The target is the protein-export chaperone SecB from Alteromonadales.

Target sequence: MTTAPQKKIALSKIYTKDVSCESPKGVKILLAPLNKPTVVVNVGGKTERITETAWEVELSITVTLKSDDSPMFLVEIYQGGLFECHGLSNEELHRVLNTDCMEIIFPYARETIDSLAVKSGFPPVALQPVDFSAIYNQALSERELES

Starting minibinder sequence: RIHFVRLSRSPPYEIALVYENEDGDLNILIVRADADDEDILDIMRDVIYSQDFSEEDKEEAEAKLREALQ

The two are predicted to dock like this:
């Protein structure tokens, strides 16, 4: 009788690596509604092997809230997660680190961003969930069409 | 390199542009704007051209945005 495959992904640590927050005009926002605000978000991801079986996944997120071409609130966060990964091929590992792992740590970064927005006198940014799996699949499909 | 652009179909617009940086890592630019259909292209173009992209990537991003808005 054979046992189940040994493929395992486990989160062992979640941690904020760095965060910055700037609110140059906070009190004036409390006095009047924003005029047609624009939210600009940059999301980047990195992965780094730490041991033979442990990987760090890092999300970097910057958020800029603009009103009348002027920044009202800026936050930058580097959210980390340490994952134990066993029994995966190189292709499976690359996918999991860039999809499932990113999806696991994203809500922690989202919560910190929203907390800082509220503490600065703004509504929460409330980023929609990012479907990293769909993004990864579509990007992979476009590479295959170009090859 | 710009892979694709997605957008919501109604205000407030949320537009996502997925691109590959120089190291080959996927990155996402998300813009949420409370703008009319007439203005959204100008807003997105201004954001794209403020990014640290090559001129080729800026032109590619704008082209994909126009295609997605049709």
């Amino acid at each position: 009788m054979t046992t189940a495959p040994q493929k395992k992904i486990a989160l062992s640590k979640i941690y904020t690596k760095d965060v910055s927050c700037e609110s140059p005009k906070g009190v004036k926002i409390l006095l009047a509604p924003l005029n047609k605000p624009t939210v600009v978000v940059n999301v980047g991801g990195k992965t780094e092997r730490i041991t033979e079986t442990a990987w760090e996944v890092e999300l970097s997120i910057t958020v800029t809230l603009k009103s009348d071409d002027s920044p009202m609130f800026l936050v930058e966060i580097y959210q980390g997660g340490l994952f134990e990964c066993h029994g995966l091929s190189n292709e499976e590992l690359h996918r999991v680190l860039n999809t499932d792992c990113m999806e696991i740590i994203f809500p922690y970064a989202r919560e910190t961003i929203d907390s800082l927005a509220v503490k600065s006198g703004f509504p929460p940014v409330a980023l929609q969930p990012v479907d990293f799996s769909a993004i990864y699949n579509q990007a992979l499909s476009e590479r295959e069409l170009e090859s | 390199r710009i892979h694709f652009v997605r957008l919501s179909r109604s205000p407030p617009y949320e537009i996502a542009l997925v691109y590959e940086n120089e190291d080959g890592d996927l990155n996402i630019l998300i813009v949420r704007a409370d703008a009319d259909d007439e203005d959204i292209l100008d807003i997105m173009r201004d954001v794209i051209y403020s990014q640290d992209f090559s001129e080729e990537d800026k032109e590619e991003a704008e082209a994909k945005l126009r295609e997605a808005l049709q």

All structures and binding outcomes here are computed predictions, with no laboratory measurement behind them.

The first variant edits the binder's third strand, with serine in place of Asp25, methionine in place of Leu26 and phenylalanine in place of Arg32. Asp25 grazes the target's Gly45, Leu26 rests on its Ala139, and Arg32 pairs backbones with its Val39 while hydrogen-bonding to the backbone of Val125 and Ala126. The variant is predicted to diminish binding. Ser25 and Met26 keep the old contacts, but Phe32 trades the bonds to Val125 and Ala126 for packing against Val39 and Val41, perhaps a poor exchange.

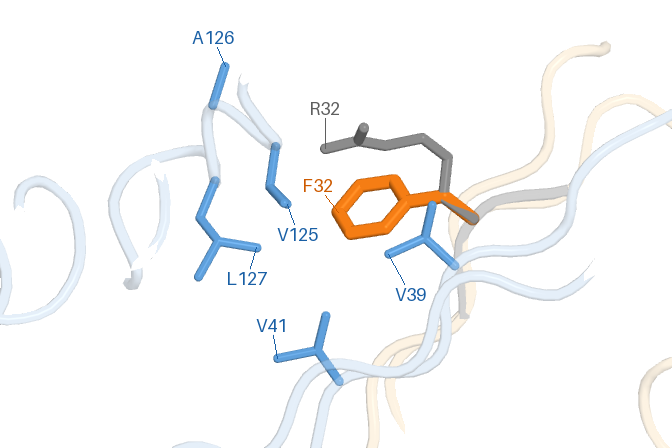
Phenylalanine in place of Arg32 near the target's Val39, Val41, Val125 and Ala126, with the old side chain gray, the new one orange and target residues blue. Only one of the repeated predictions is pictured each time, with dashes for its possible hydrogen bonds; a bond that most other predictions lack is treated as absent in the text.

The next has asparagine in place of both Asp25 and the loop residue Gln51, each at the fringe of the interface, and alanine in place of Ile28, a third-strand residue lying against the target's Val43 and Ile135. Predicted binding falls sharply. Ala28 still pairs backbones with Val43 but is too short to pack, probably leaving a hydrophobic gap.

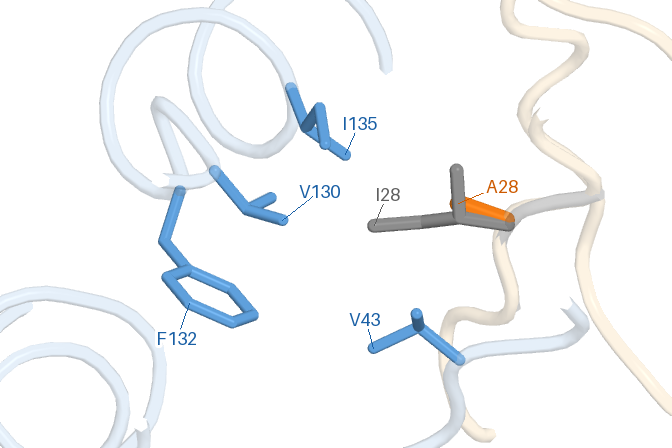
Alanine in place of Ile28, with the target's Val43, Phe132 and Ile135.

Alanine in place of Ile28 returns with phenylalanine in place of Leu26 and valine in place of Glu20, whose side chain reaches from the second strand to form a salt bridge with the target's Arg143. These edits are predicted to diminish binding. The binder shifts, Val20 meets the target's Ala139, and Phe26 settles against its Gly44, Gly45, Met102 and Phe132, apparently without making up for the lost bridge and isoleucine packing.

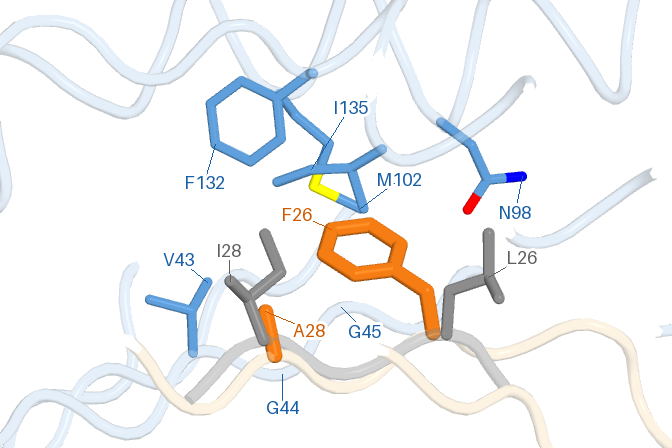
Phenylalanine in place of Leu26 and alanine in place of Ile28, with the target's Val43, Gly44, Gly45, Met102 and Phe132.

Phenylalanine in place of Leu29 and serine in place of Ala33 alter third-strand residues that only skim the target, at Val40 to Asn42 and at Pro37 and Thr38 respectively. Binding is predicted to diminish. Neither new side chain gains a firm contact, while the binder's Phe4 and Leu26 lose their packing, suggesting an indirect effect.

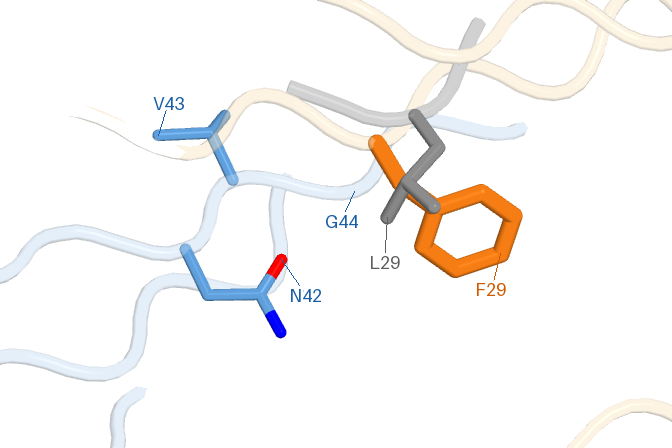
Phenylalanine in place of Leu29, the old binder overlaid on the new pose, with the target's Asn42, Val43 and Gly44.

Another variant combines lysine in place of Phe4, proline in place of Val18 and asparagine in place of Asp25. Phe4, in a loop, touches the target's Ile135 and Gln138, and Val18, in the second strand, also meets Ile135. The combination is predicted to boost binding and becomes the running best. Pro18 preserves the Ile135 contact, and Lys4 lies against Gln138 with a backbone hydrogen bond to the target's Glu142. The binder's Lys64 also bridges to Glu142, and Leu26 reaches the target's Tyr136. Added polar contacts may help, though no single edit can be credited.

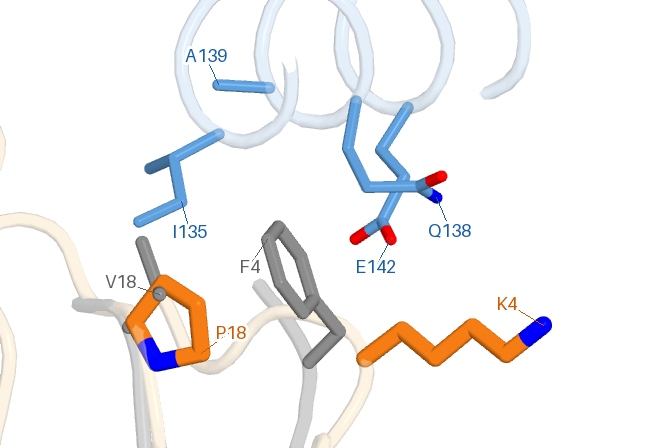
Lysine in place of Phe4 and proline in place of Val18, with the target's Ile135, Gln138 and Glu142.

On this new running best come phenylalanine in place of Leu26, now against the target's Tyr136 and Ala139, and alanine in place of Ile28, still against its Val43 and Ile135. The pair is predicted to diminish binding greatly. Phe26 keeps the leucine's partners and bonds to the backbone of the target's Gly45, but the position 28 packing and the Lys64 bridge vanish, which plausibly matters more.

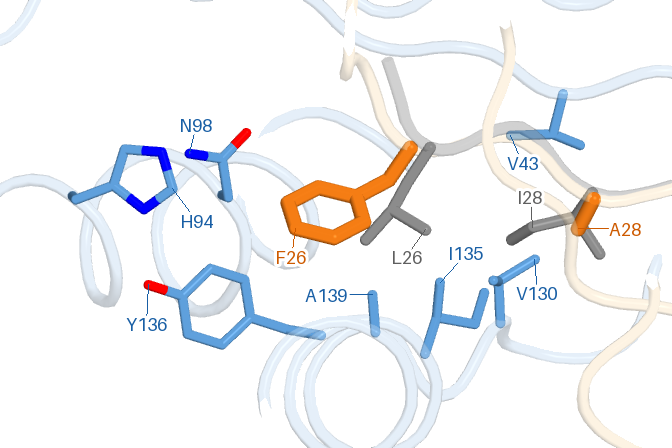
Phenylalanine in place of Leu26 and alanine in place of Ile28, with the target's Val43, Ile135, Tyr136 and Ala139.

Tyrosine in place of Arg1 is paired with phenylalanine in place of Val47. The terminal arginine forms a salt bridge with the target's Glu146, and Val47, in the first helix, sits on its Val40. A large loss of binding is predicted. Tyrosine cannot supply the charge, and Phe47 leaves Val40 and merely brushes the target's Asn42, possibly because the ring is too bulky.

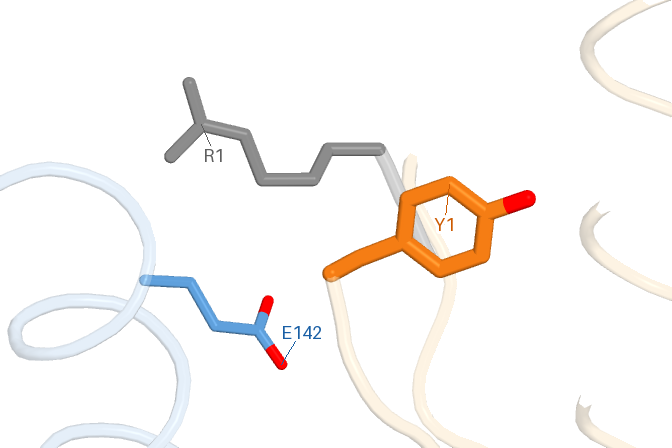
Tyrosine in place of Arg1, the old binder overlaid on the new pose, with the target's Glu142.

Phenylalanine in place of Leu26 and alanine in place of Ile28 are next joined by glutamate in place of Ser50, a first-helix residue with no lasting hold on the target. Together they are predicted to diminish binding substantially. Glu50 bridges to the target's Lys66, and Phe26 adds contacts with its His94 and Arg143, yet these seem unable to offset the lost position 28 packing and Lys64 bridge.

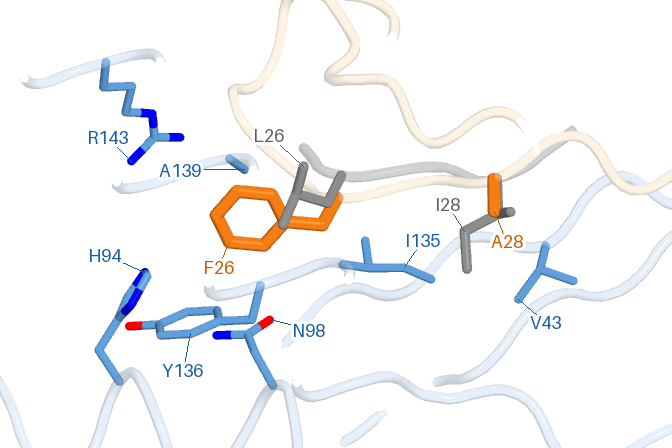
Phenylalanine in place of Leu26 and alanine in place of Ile28, with the target's Val43, His94, Ile135, Tyr136 and Arg143.

Phenylalanine in place of Leu26 then accompanies alanine in place of Arg32, the partner of the target's Val125 and Ala126, and leucine in place of Ala61, a second-helix residue clear of the target. Predicted binding drops steeply. Phe26 moves toward the target's Met102 and Phe132, Leu61 finds no partner, and Ala32 keeps only its backbone pairing. The missing arginine bonds are a likely contributor.

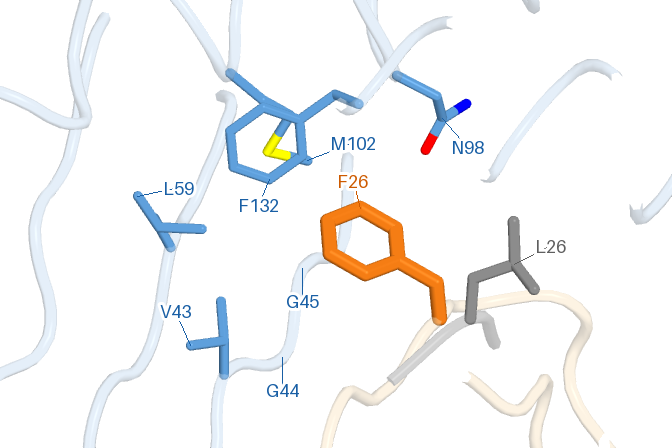
Phenylalanine in place of Leu26, with the target's Gly44, Gly45, Met102 and Phe132.

The following variant has glutamate in place of Arg1, glycine in place of Lys4 and leucine in place of Arg32, residues that engage the target at Glu146, at Gln138 and Glu142, and at Val125 and Ala126 respectively. It is predicted to diminish binding. Glu1 probably repels the nearby target glutamates, Gly4 loses contact, and Leu32 leans on the target's Val39 without replacing the arginine's side-chain bonds.

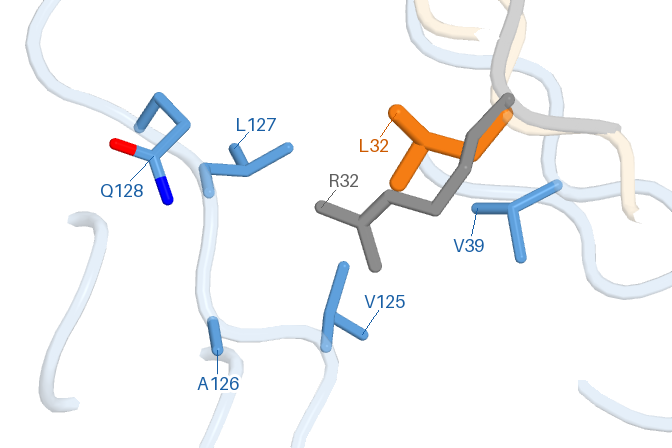
Leucine in place of Arg32, with the target's Val39, Val125 and Ala126.

Valine in place of Glu20, the partner of the target's Arg143, comes with isoleucine in place of the lightly engaged Leu29. The prediction is diminished binding. Both new side chains only graze the target, so the missing salt bridge is a reasonable suspect, although the binder's Lys64 also loses its bridge.

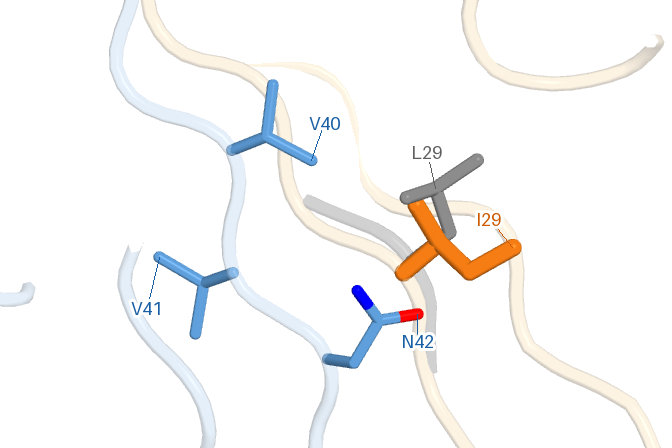
Isoleucine in place of Leu29, with the target's Val40, Val41 and Asn42.

Leucine in place of Lys4, which touches the target's Gln138 and Glu142, is combined with glutamate in place of the unengaged Ser50. These edits are predicted to boost binding, and both pass into the running best. Leu4 has no stable target contact and the binder's Arg1 releases Glu146, but Glu50 bridges to the target's Lys66, while Leu26 bonds to the backbone of its Gly45 and meets Ile135. The new charge pair may contribute, now that Leu26 and Ile28 are intact.

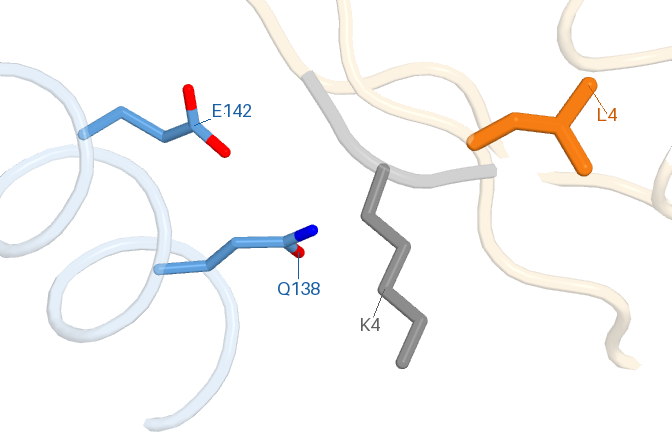
Leucine in place of Lys4, with the target's Gln138 and Glu142.

From there, a variant takes lysine in place of the unengaged Leu4 and alanine in place of Ile28, the partner of the target's Val43 and Ile135. It is predicted to diminish binding. Lys4 recovers its earlier contacts, but Ala28 cannot pack and the binder's Ile30 slips off the target's Val41, again implicating the hydrophobic center.

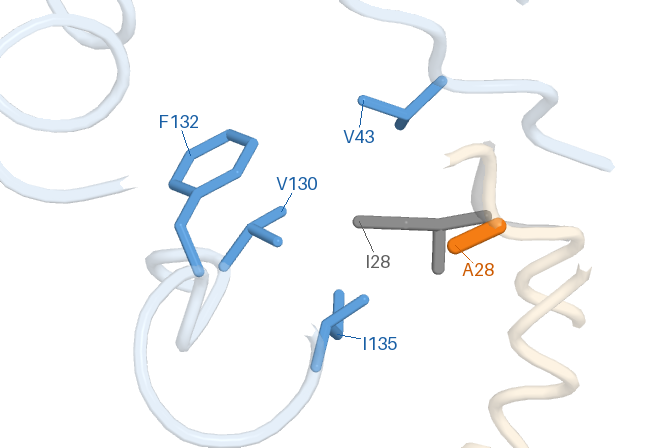
Alanine in place of Ile28, with the target's Val43, Phe132 and Ile135.

Valine in place of Glu20 and isoleucine in place of Leu29 recur, with Glu20 still bridging to the target's Arg143 and Leu29 still peripheral. Binding is again predicted to diminish. The bridge disappears, and the binder's Ile28 and Ile30 lose packing with the target's Val43 and Val41, so both charge and fit may suffer.

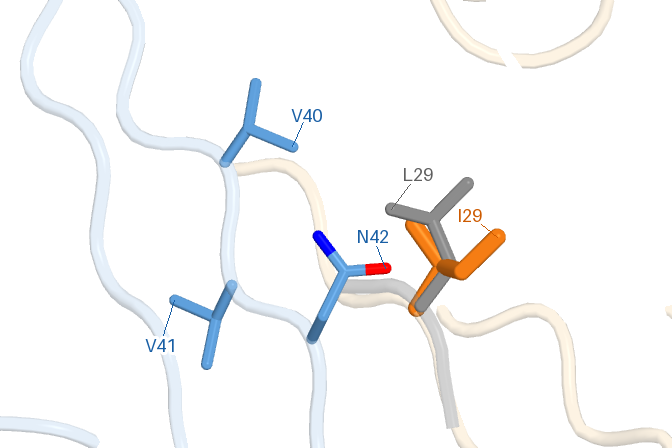
Isoleucine in place of Leu29, beside the target's Val40, Val41 and Asn42.

Valine in place of Glu20 is then tried with phenylalanine in place of Leu26 and alanine in place of Ile28, the latter positions both touching the target's Ile135. The trio is predicted to diminish binding severely. Phe26 turns toward the target's His94, Tyr136 and Ala139, leaving neither position on Ile135, which probably compounds the loss of the Arg143 bridge.

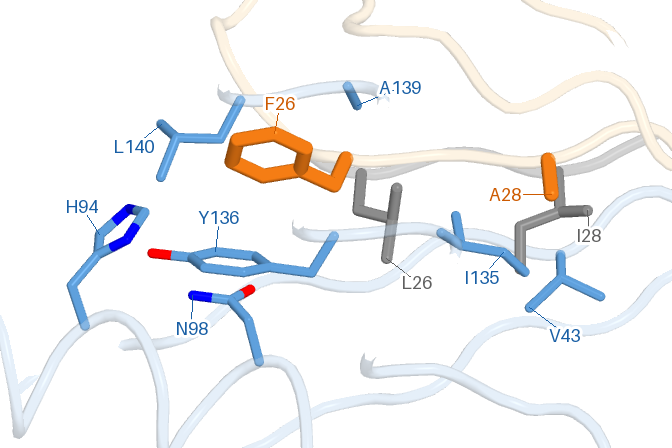
Phenylalanine in place of Leu26 and alanine in place of Ile28, with the target's Val43, His94, Ile135, Tyr136 and Ala139.

Leucine in place of Glu20, glutamate in place of Leu26 and methionine in place of Glu50 change the partners of the target's Arg143, Ile135 and Lys66 respectively. A marked fall in binding is predicted. The hydrophobic replacements cannot form salt bridges, and Glu26 sets a charge against nonpolar Ile135, so the chemistry appears mismatched at each site.

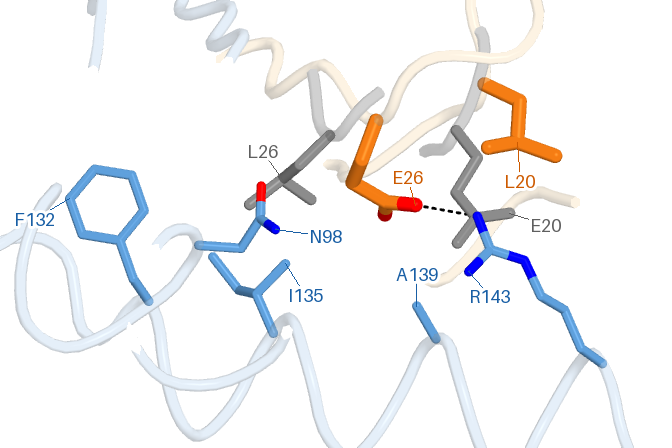
Glutamate in place of Leu26 and leucine in place of Glu20, with the target's Ile135, Ala139 and Arg143.

Phenylalanine in place of Leu26 and alanine in place of Ile28, both neighbors of the target's Ile135, are also tested as a pair on this running best. They are predicted to diminish binding greatly. Phe26 now lies against the target's Asn98 and Ala28 keeps only its backbone bond. The ring's changing partners across variants suggest that it has no well-fitting pocket.

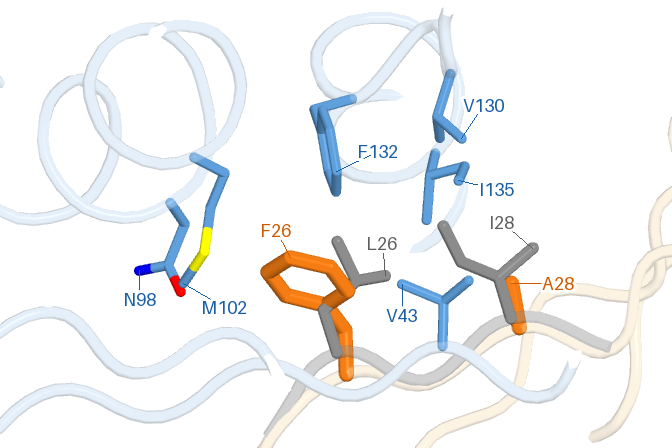
Phenylalanine in place of Leu26 and alanine in place of Ile28, with the target's Val43, Asn98 and Ile135.

Another variant has lysine in place of His3, tyrosine in place of Arg32 and proline in place of Ala33. His3, in a loop, touches the target's Gln138 and Glu142, Arg32 bonds to its Val125 and Ala126, and Ala33 skims its Pro37 and Thr38. Predicted binding diminishes sharply. Lys3 retains only Glu142, and Pro33 stays peripheral. Tyr32 lies against the target's Val39, Val41, Leu127 and Gln128 and bonds to the Gln128 backbone, but the arginine's bonds are gone, and the binder's Leu26 and Ile30 lose their Gly45 bond and Val41 packing. The strand may be less well seated despite the ring's contacts.

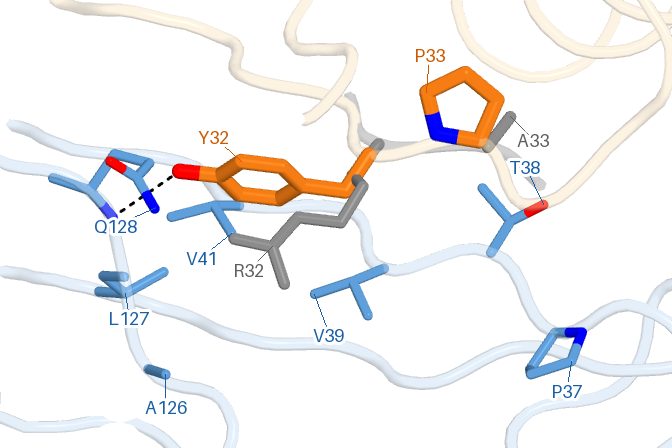
Tyrosine in place of Arg32 and proline in place of Ala33, with the target's Pro37, Thr38, Val39, Val41, Leu127 and Gln128.

The best design overall has leucine in place of Phe4, proline in place of Val18, asparagine in place of Asp25 and glutamate in place of Ser50. Its interface is modelled with confidence, and it is predicted to bind better than the start.

Final sequence: RIHLVRLSRSPPYEIALPYENEDGNLNILIVRADADDEDILDIMRDVIYEQDFSEEDKEEAEAKLREALQ

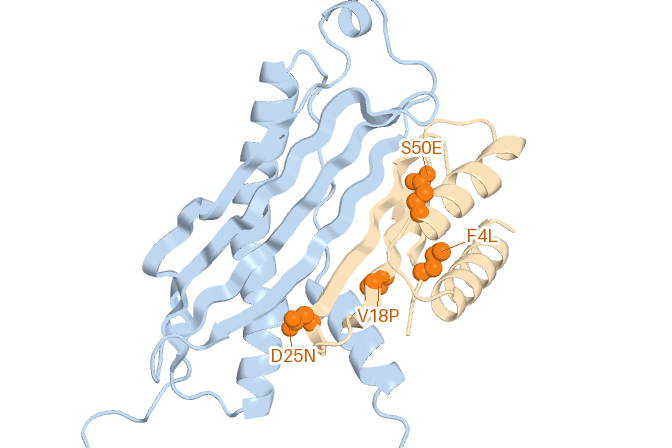
The final complex, with the target pale blue, the binder pale orange and side chains that differ from the start as orange spheres.

The predictions favor a binder strand whose positions 26, 28, 30 and 32 pair backbones with the target's Gly45, Val43, Val41 and Val39. Along it they favor aliphatic side chains, with Leu26 and Ile28 joining Pro18 around the target's Ile135 and Ile30 on its Val41, followed by Arg32 to reach the backbone of Val125 and Ala126. Around this core, the preferred design sets Val47 on the target's Val40, His3 against its Gln138 and Glu142, and acidic residues at 20, 36 and 50 opposite its Arg143, Lys36 and Lys66. Since edits always came in groups, individual effects remain inferences, but the predictions argue against shrinking Ile28, putting a ring or a charge at 26, removing the acid at 20, or trading Arg32 for an uncharged side chain, even one that packs more extensively.